The target was dephospho-CoA kinase from Alphaproteobacteria: MSIKLGLTGSIGMGKSTTAGFFRDYKVPVWDADAEVKKLYAHAGAAVLPIGELVPDAINEGFVNREVLKAEIAKDEALLTRIEAVLRPLLAASRQQFHTQHKQTPLMVFDIPLLFETDAESWMDYVLVVTAPEEVQRDRVMKRGSMSEALLNTILARQMPDTEKRALADFIFDTSQGMDHTKAEVKALIEALEQEDA

The starting design was an 80-residue minibinder: MELNYSLAELLSNPGLYDKWKEEKKELREKLKEKYKKYGKFFRFFFLFYLYIISDDSSPDDDEKIISLIEKVEEKIEKEQ

This is the structural model for those sequences.
């Protein structure tokens, strides 16, 4: 029987790095962000249906997110239509992944919307990654991907980290160095695979 | 109420595991109800972040993105 581990955390909390350590230990990881990138890439399954909604967003056979952003600013209802395209594609991807790996002792579902979409209801355990707020903010600001004002706007409208941690089975504080986080990943894998045995 | 237990405590104590599961279920229902009125907004916001923003935002767009979020939030409140 395979254990389903949900992995989530707020922006800047070290989720991608932690998912990478699971992969380093050969644990299968389904990554929602990576799947969206594949769907939008050249020959991706979302290219034709997105092109039907927003023809100008298709650049040389791939979906241009900057154009989608601009079009959504004109008509916010467009996001719901884009979701209707992507949701079944992501669900199919996730189901195929689950079927492919059902014989492994452990699989990870890396989902930024895990609690907000009720995805935790079909997980056996949930791991939340966290860091002190100042570390989180520093990581996001150093990336240069958004202003502090936008970060505050996003955080004010998400389930707070404190509430995510209260729902978690396991919590990793990623601010203690990458070697520490990697060791915590290894320990969790060993503990969960021993339980399955 | 504290809901987090160590892995060792949960695995070595089946009664504690059952208690923790029930406490987590109760907390989850409470949080669902707290955020029920924001359900459409949570969905819009996380889908917008996941599908559009993620790795590609630029600082020049941020004011427009904030304004869009606030506009959508206002429309959702009017539907309530």
């Amino acid at each position: 029987m395979s254990i389903k581990l949900g992995l989530t955390g707020s922006i800047g909390m070290g989720k991608s790095t932690t998912a990478g350590f699971f992969r380093d230990y050969k644990v299968p990881v389904w990554d929602a962000d990576a799947e969206v990138k594949k769907l939008y890439a050249h020959a991706g399954a979302a290219v034709l249906p997105i092109g039907e909604l927003v023809p100008d967003a298709i650049n040389e056979g791939f979906v241009n997110r900057e154009v989608l952003k601009a079009e959504i600013a004109k008509d916010e209802a467009l996001l719901t239509r884009i979701e209707a395209v992507l949701r079944p594609l992501l669900a199919a991807s996730r189901q195929q992944f689950h079927t492919q790996h059902k014989q492994t002792p452990l699989m990870v579902f890396d989902i930024p919307l895990l609690f907000e979409t009720d995805a935790e209801s079909w997980m056996d355990y949930v791991l939340v990654v966290t860091a002190p707020e100042e570390v989180q903010r520093d990581r996001v600001m150093k990336r240069g991907s958004m202003s502090e004002a936008l970060l505050n706007t996003i955080l004010a409208r998400q389930m707070p980290d404190t509430e995510k941690r209260a729902l978690a089975d396991f919590i990793f504080d990623t601010s203690q160095g990458m070697d520490h986080t990697k060791a915590e990943v290894k320990a969790l894998i060993e503990a969960l695979e021993q339980e399955d045995a | 109420m504290e809901l987090n237990y160590s892995l060792a405590e949960l695995l070595s104590n089946p009664g504690l595991y059952d208690k923790w599961k029930e406490e987590k279920k109760e907390l989850r229902e409470k949080l669902k109800e707290k955020y029920k009125k924001y359900g459409k907004f949570f969905r819009f916001f996380f889908l917008f972040y996941l599908y559009i923003i993620s790795d590609d935002s630029s600082p020049d767009d941020d004011e427009k993105i904030i304004s869009l979020i606030e506009k959508v939030e206002e429309k959702i409140e009017k539907e309530q």

Its first two helices lay along the target's Glu163 to Phe170 stretch, with helix 2 also reaching Asp118 and Glu120. Helix 3 set aromatic and aliphatic side chains against target Ile72, Leu79, Leu113 and Ile154, while helix 4 followed target Ser147 to Arg157. All structures and binding outcomes here were computed, not measured.

## Step 1: Lys34Asn, Phe48Val, Ile66Met and Ile69Tyr

Binder Lys34 had formed a salt bridge with target Glu163, and Phe48 had packed on target Ile72 and Leu79. Binder Ile66 and Ile69 lay along target Ala149 to Arg157. In predicted binding, these substitutions fell behind the baseline, the best design so far. No reliable pose emerged, and no single substitution could be blamed.

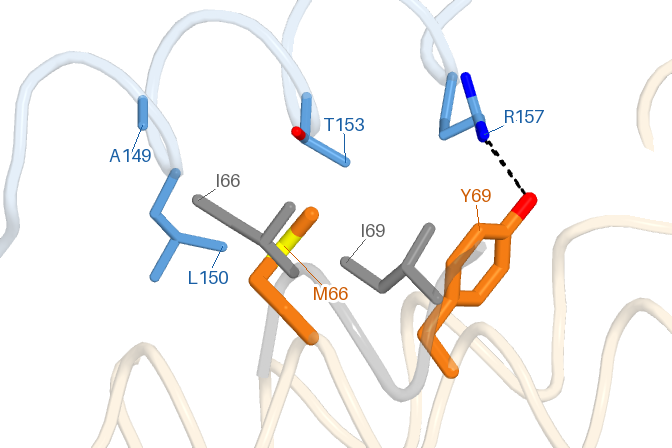
Ile66Met and Ile69Tyr by target Ala149, Leu150, Thr153 and Arg157, with old side chains gray, new ones orange and target residues blue. Here and below, any dashes link polar atoms that lie close in one sampled model; the description keeps to bonds found in a majority of the models.

## Step 2: Trp20Asn

In helix 2, Trp20 had rested on target Asp169. The predicted effect on target engagement was negligible. Asn20 only grazed Asp169, suggesting that the large ring contributed little in this pose.

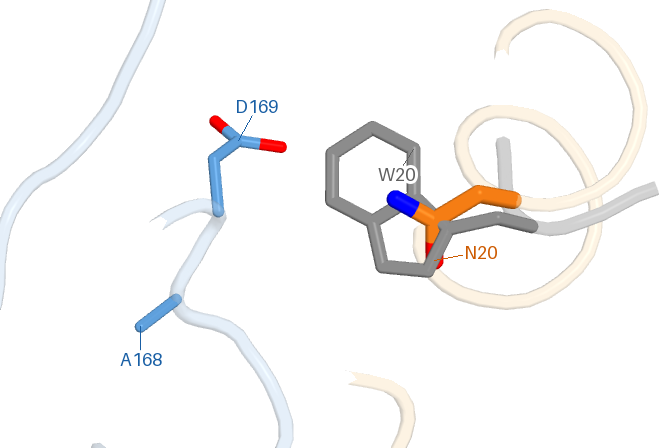
Trp20Asn near target Ala168 and Asp169.

## Step 3: Arg28His

Arg28, also in helix 2, had salt bridges to target Asp118 and Glu120. Modelled recognition of the target matched the baseline. His28 hydrogen-bonded to Glu120 and packed on target Leu167, perhaps offsetting the lost charge pairing.

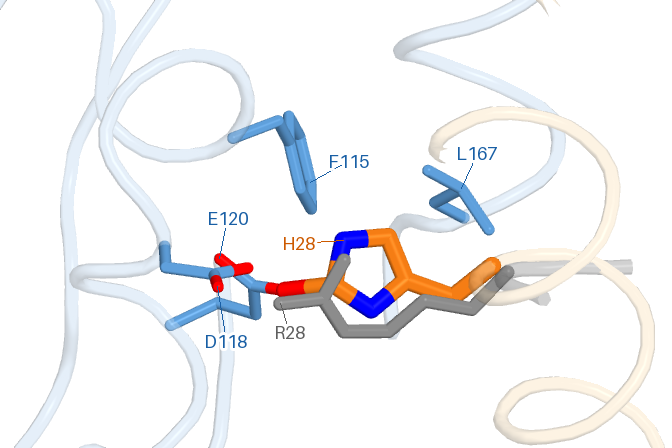
Arg28His among target Phe115, Asp118, Glu120 and Leu167.

## Step 4: Lys32Asn and Phe42Leu

Binder Lys32 had paired with target Asp118, and Phe42 in helix 3 had leaned on target Arg157 and Gln158. Together, the substitutions appeared neutral for predicted binding. Both shorter side chains scarcely reached the target, so the old contacts seemed dispensable here.

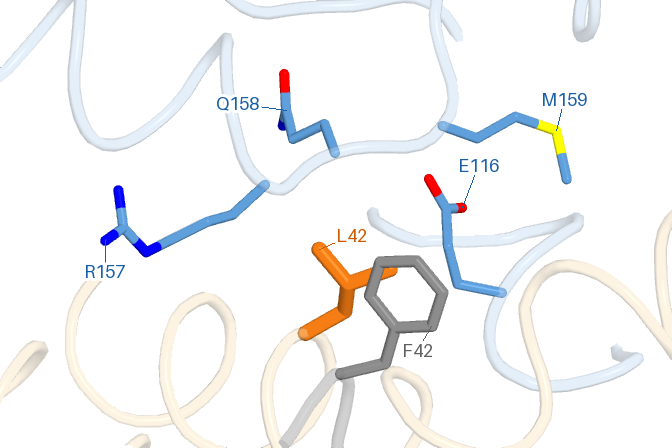
Phe42Leu near target Glu116, Arg157, Gln158 and Met159.

## Step 5: Tyr5His

Tyr5, in the binder's opening loop, had only brushed target Asp169. For computed binding, the substitution was neither a gain nor a loss. His5 was equally peripheral, which probably explained the tolerance.

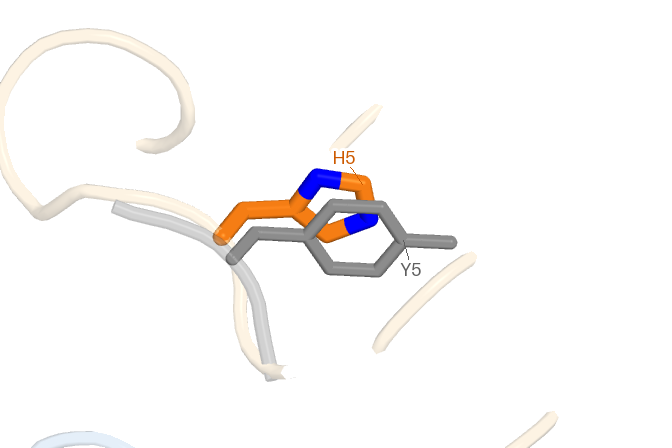
Tyr5His, with no target residue close enough to draw.

## Step 6: Leu31Met

Leu31 in helix 2 had packed against target Glu163 and Leu167. Predicted engagement stayed comparable to the baseline. Met31 kept the same partners, as suited an exchange of similar nonpolar side chains.

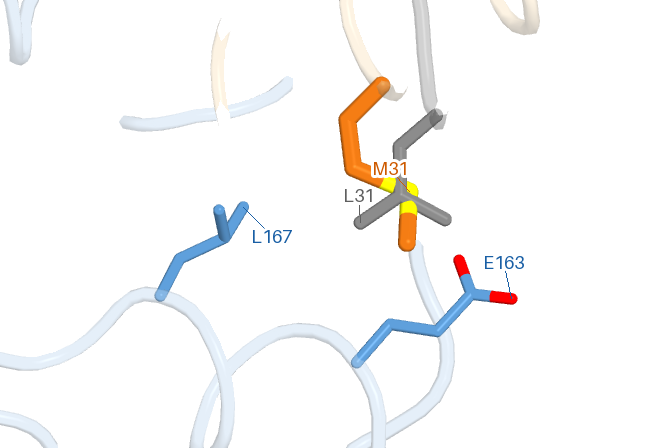
Leu31Met against target Glu163 and Leu167.

## Step 7: Lys21Arg and Leu31Lys

In helix 2, Lys21 had no lasting target contact, while Leu31 lay on target Glu163 and Leu167. Predicted recognition improved greatly, and this variant became the baseline.

Lys31 formed salt bridges with target Asp118 and Glu120, hydrogen-bonded to the Phe115 backbone, and packed on Phe115, Met159 and Leu167. Lysine plausibly suited this site because its hydrocarbon stem could cover nonpolar residues while its charged tip met the acids. Arg21 paired with target Asp169, bonded to the Asp124 backbone and lay on Tyr125. Binder Trp20 also settled onto target Tyr125 and Phe170. This step alone could not divide the credit.

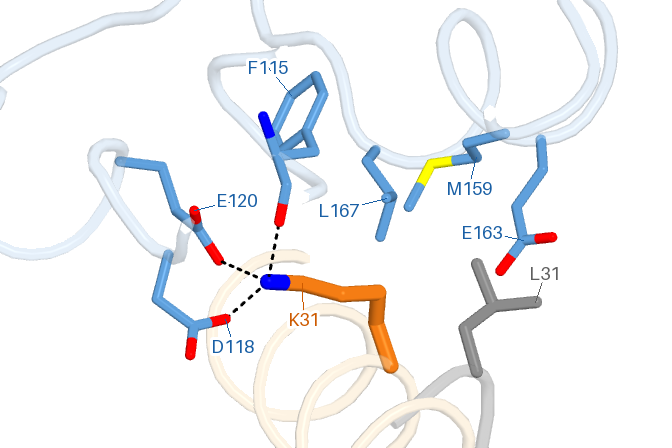
Leu31Lys among target Phe115, Asp118, Glu120, Met159, Glu163 and Leu167.

## Step 8: Lys31Met

Binder Lys31 had engaged target Phe115, Asp118, Glu120, Met159 and Leu167. Taken alone, the substitution strongly disfavored predicted binding. Met31 touched only target Glu163, and binder Trp20 left target Tyr125 and Phe170. Since Arg21 was still present, the earlier gain apparently required lysine's charged tip, which both leucine and methionine lacked.

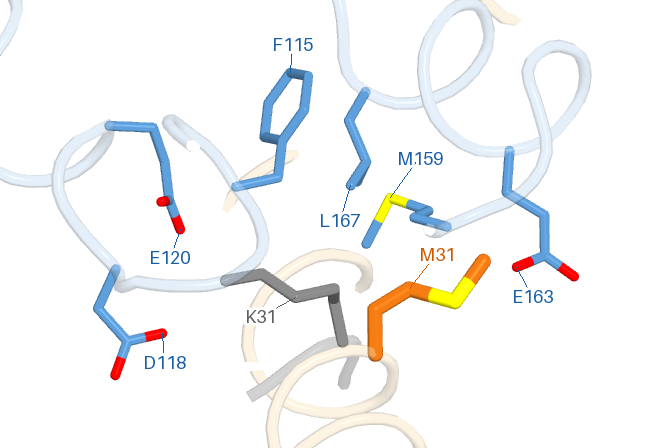
Lys31Met near target Phe115, Asp118, Glu120, Glu163 and Leu167.

## Step 9: Leu11Phe

Leu11 in helix 1 had touched target Glu195. In modelled binding, the variant drew level with the baseline. Phe11 added target Ala191 and Leu192, but binder Leu7 lost Ala191, so packing may simply have been redistributed.

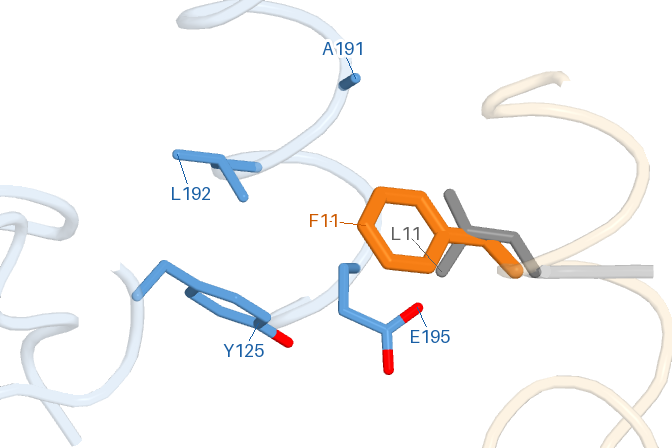
Leu11Phe near target Tyr125, Ala191, Leu192 and Glu195.

## Step 10: Asp56Met

Asp56, in the loop between helices 3 and 4, had no consistent target partner. Predicted engagement rose, and the substitution was carried forward. Met56 packed on target Ser145, Met146 and Leu150, and binder Pro59 gained target Ser147. A flexible nonpolar chain probably fitted this largely hydrophobic patch better than a short acid.

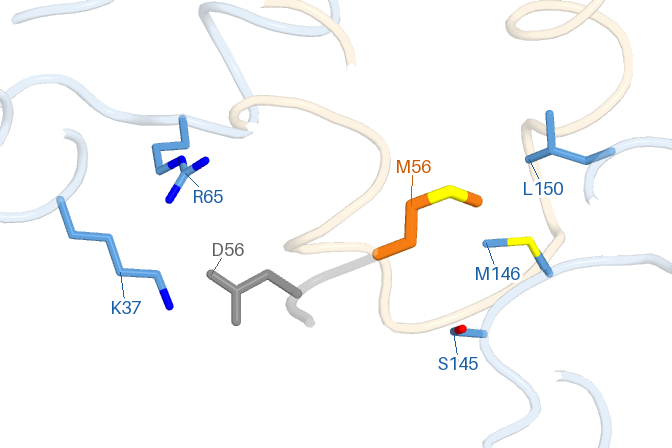
Asp56Met near target Lys37, Arg65, Ser145, Met146 and Leu150.

## Step 11: Leu11Ile and Arg28His

Binder Leu11 had rested on target Glu195. Arg28 by now packed on target Glu120, bonded to the Leu167 backbone and paired with Asp169. Computed recognition was poorer than in the baseline. Ile11 lost contact, while His28 kept the backbone bond but not the salt bridge. Histidine had been tolerated in step 3, so the cost could have come from Ile11, from Arg28's changed role, or both.

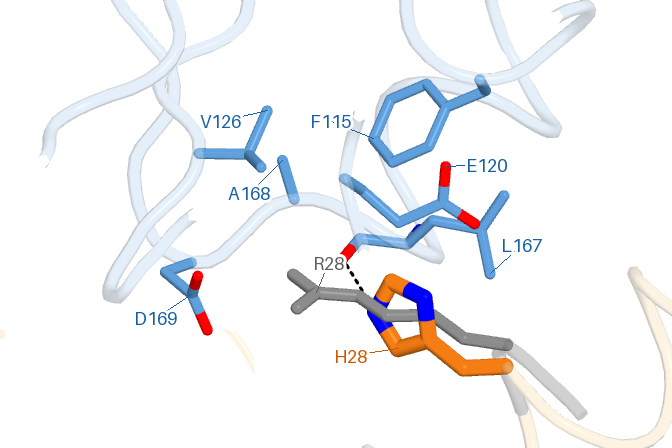
Arg28His near target Phe115, Glu120, Leu167 and Asp169.

## Step 12: Leu27Ile

Leu27 in helix 2 had only skimmed target Ala166 and Leu167. By itself, the substitution sharply reduced predicted binding. Ile27 still grazed Leu167, so its own contacts did not explain the drop. However, binder Trp20 and Arg21 both lost their packing on target Tyr125, hinting that the β-branched residue changed how the helix sat.

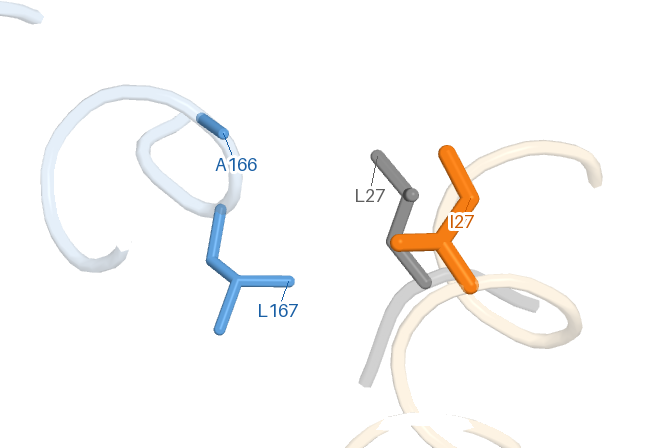
Leu27Ile beside target Ala166 and Leu167.

## Step 13: Ala8Gln

Ala8 in helix 1 had made no regular contact with the target. Predicted binding neither gained nor lost. Gln8 also stayed clear, consistent with a position outside the interface.

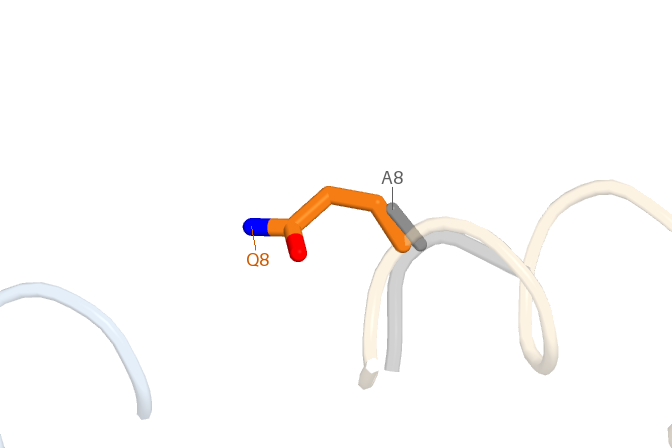
Ala8Gln, with no target residue near enough to show.

## Step 14: Lys31His, Tyr49Pro, Ile52Ala and Asp62Met

Binder Lys31 had bridged target Asp118 and Glu120. In helix 3, Tyr49 and Ile52 had packed on target Pro112 and Lys69, respectively, and Asp62 in helix 4 had hydrogen-bonded to target Ser147. Modelled engagement fell far below the baseline.

The pose shifted, His31 lost contact, and Pro49 and Ala52 hardly reached the target. Met62 packed along target Ser145 to Leu150 without the hydrogen bonds. Losing Lys31 and putting proline in a helix were both plausible causes, but this step did not separate them.

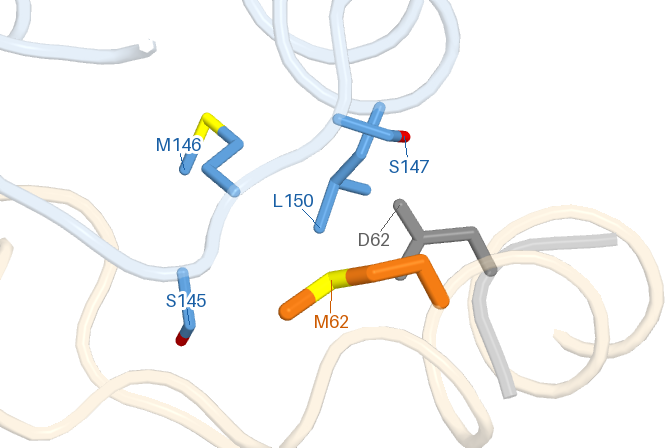
Asp62Met by target Ser145, Met146, Ser147 and Leu150.

## Step 15: Phe42Ile and Glu73Gln

Binder Phe42 now lay on target Glu116, and Glu73 in helix 4 paired with target Arg157. Predicted recognition was weaker than in the baseline. Ile42 still touched Glu116, while Gln73 exchanged the salt bridge for a hydrogen bond. The lost charge may have mattered, though neither substitution was tried alone.

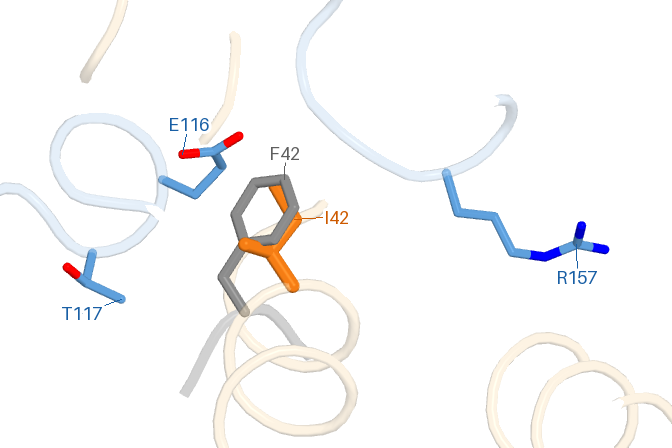
Phe42Ile near target Glu116, Thr117 and Arg157.

## Step 16: Leu3Asn, Phe46Ser, Tyr51Met and Ile52Phe

Binder Leu3 had no stable target contact. In helix 3, Phe46 had covered target Pro112, Leu113 and Thr117, Tyr51 had met target Tyr40 and Arg65, and Ile52 had touched target Lys69. As a set, the substitutions favored predicted binding and formed the new baseline.

Met51 reached target Ile82 and Leu86, and Phe52 spanned target Lys69 and Ile72. Ser46 made little contact and Asn3 none, while binder Tyr49 gained target Leu113. Helix 3 may have fitted the nonpolar surface better with its bulk rearranged, but individual contributions remained unknown.

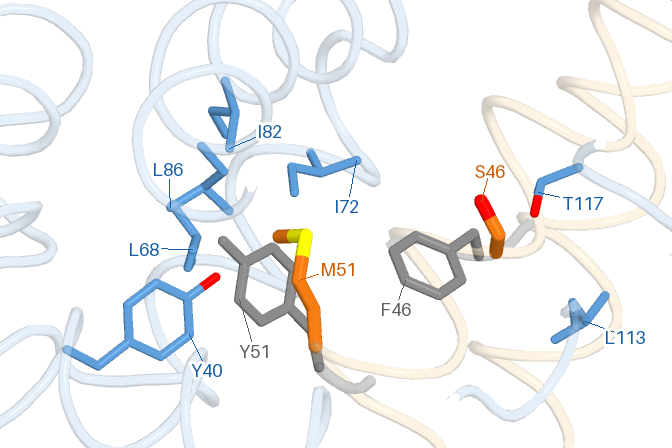
Tyr51Met and Phe46Ser near target Tyr40, Ile72, Ile82, Leu86, Leu113 and Thr117.

## Step 17: Lys24Ile and Ser54Pro

Lys24 in helix 2 had hydrogen-bonded to the backbone of target Ala166 and Ala168, and the binder's loop residue Ser54 to target Asp33. For predicted binding, the pair was a setback. Ile24 and Pro54 merely packed on target Asp169 and Asp33, respectively, and binder Trp20 left target Tyr125 and Phe170. Neither new side chain could donate a hydrogen bond, a likely reason for the decline.

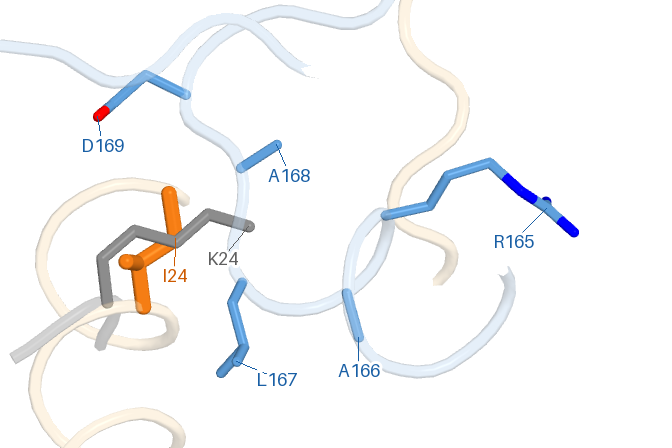
Lys24Ile along target Arg165 to Asp169.

## Step 18: Asp62Asn

Binder Asp62 had hydrogen-bonded to target Ser147 and packed on Met146 and Leu150. Computed engagement was essentially unchanged. Asn62 preserved these contacts and added a bond to the target's Ser145 backbone, suggesting that the charge itself was unnecessary.

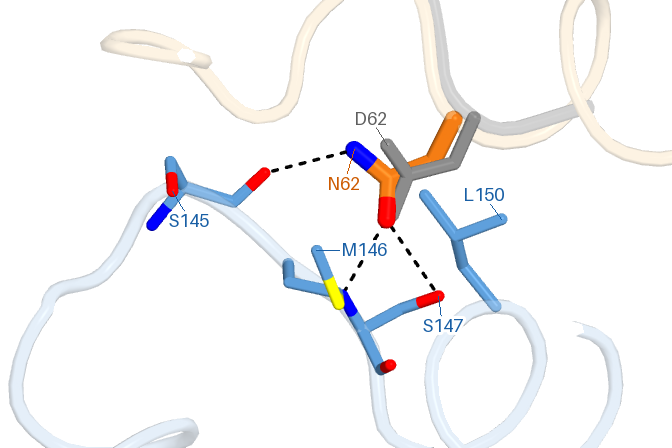
Asp62Asn beside target Ser145, Met146, Ser147 and Leu150.

The best design came from step 16 and carried Leu3Asn, Lys21Arg, Leu31Lys, Phe46Ser, Tyr51Met, Ile52Phe and Asp56Met. It was predicted to bind far better than the start, with a confidently modelled interface.

Its sequence was: MENNYSLAELLSNPGLYDKWREEKKELREKKKEKYKKYGKFFRFFSLFYLMFISDMSSPDDDEKIISLIEKVEEKIEKEQ

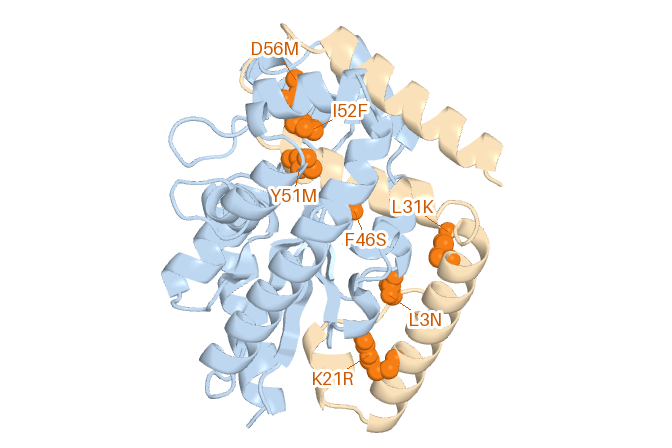
The final complex, with the target pale blue, the binder pale orange and side chains that differ from the start as orange spheres.

Overall, the predictions favored long, positively charged side chains on binder helix 2, facing the target's acids and exposed backbone. Lys31 had the clearest support, although its only steady contact in the final model was with target Leu167. Arg21 and Arg28 paired with target Asp169, and Lys24 bonded to the backbone nearby. Packing of binder Trp20 on target Tyr125 and Phe170 accompanied the largest gain and weakened in several losses.

Elsewhere, the predictions favored nonpolar side chains: Met56 against target Met146 and Leu150 and, as part of a group, Met51 and Phe52 against target Ile82, Leu86 and Ile72. Binder position 62 accepted either aspartate or asparagine as a partner for target Ser147.

The clearest things to avoid were methionine in place of binder Lys31 and isoleucine in place of Leu27. Less certainly, the predictions argued against proline in helix 3, removing the hydrogen-bond donors at binder positions 24 and 54, and neutralizing Glu73 opposite target Arg157.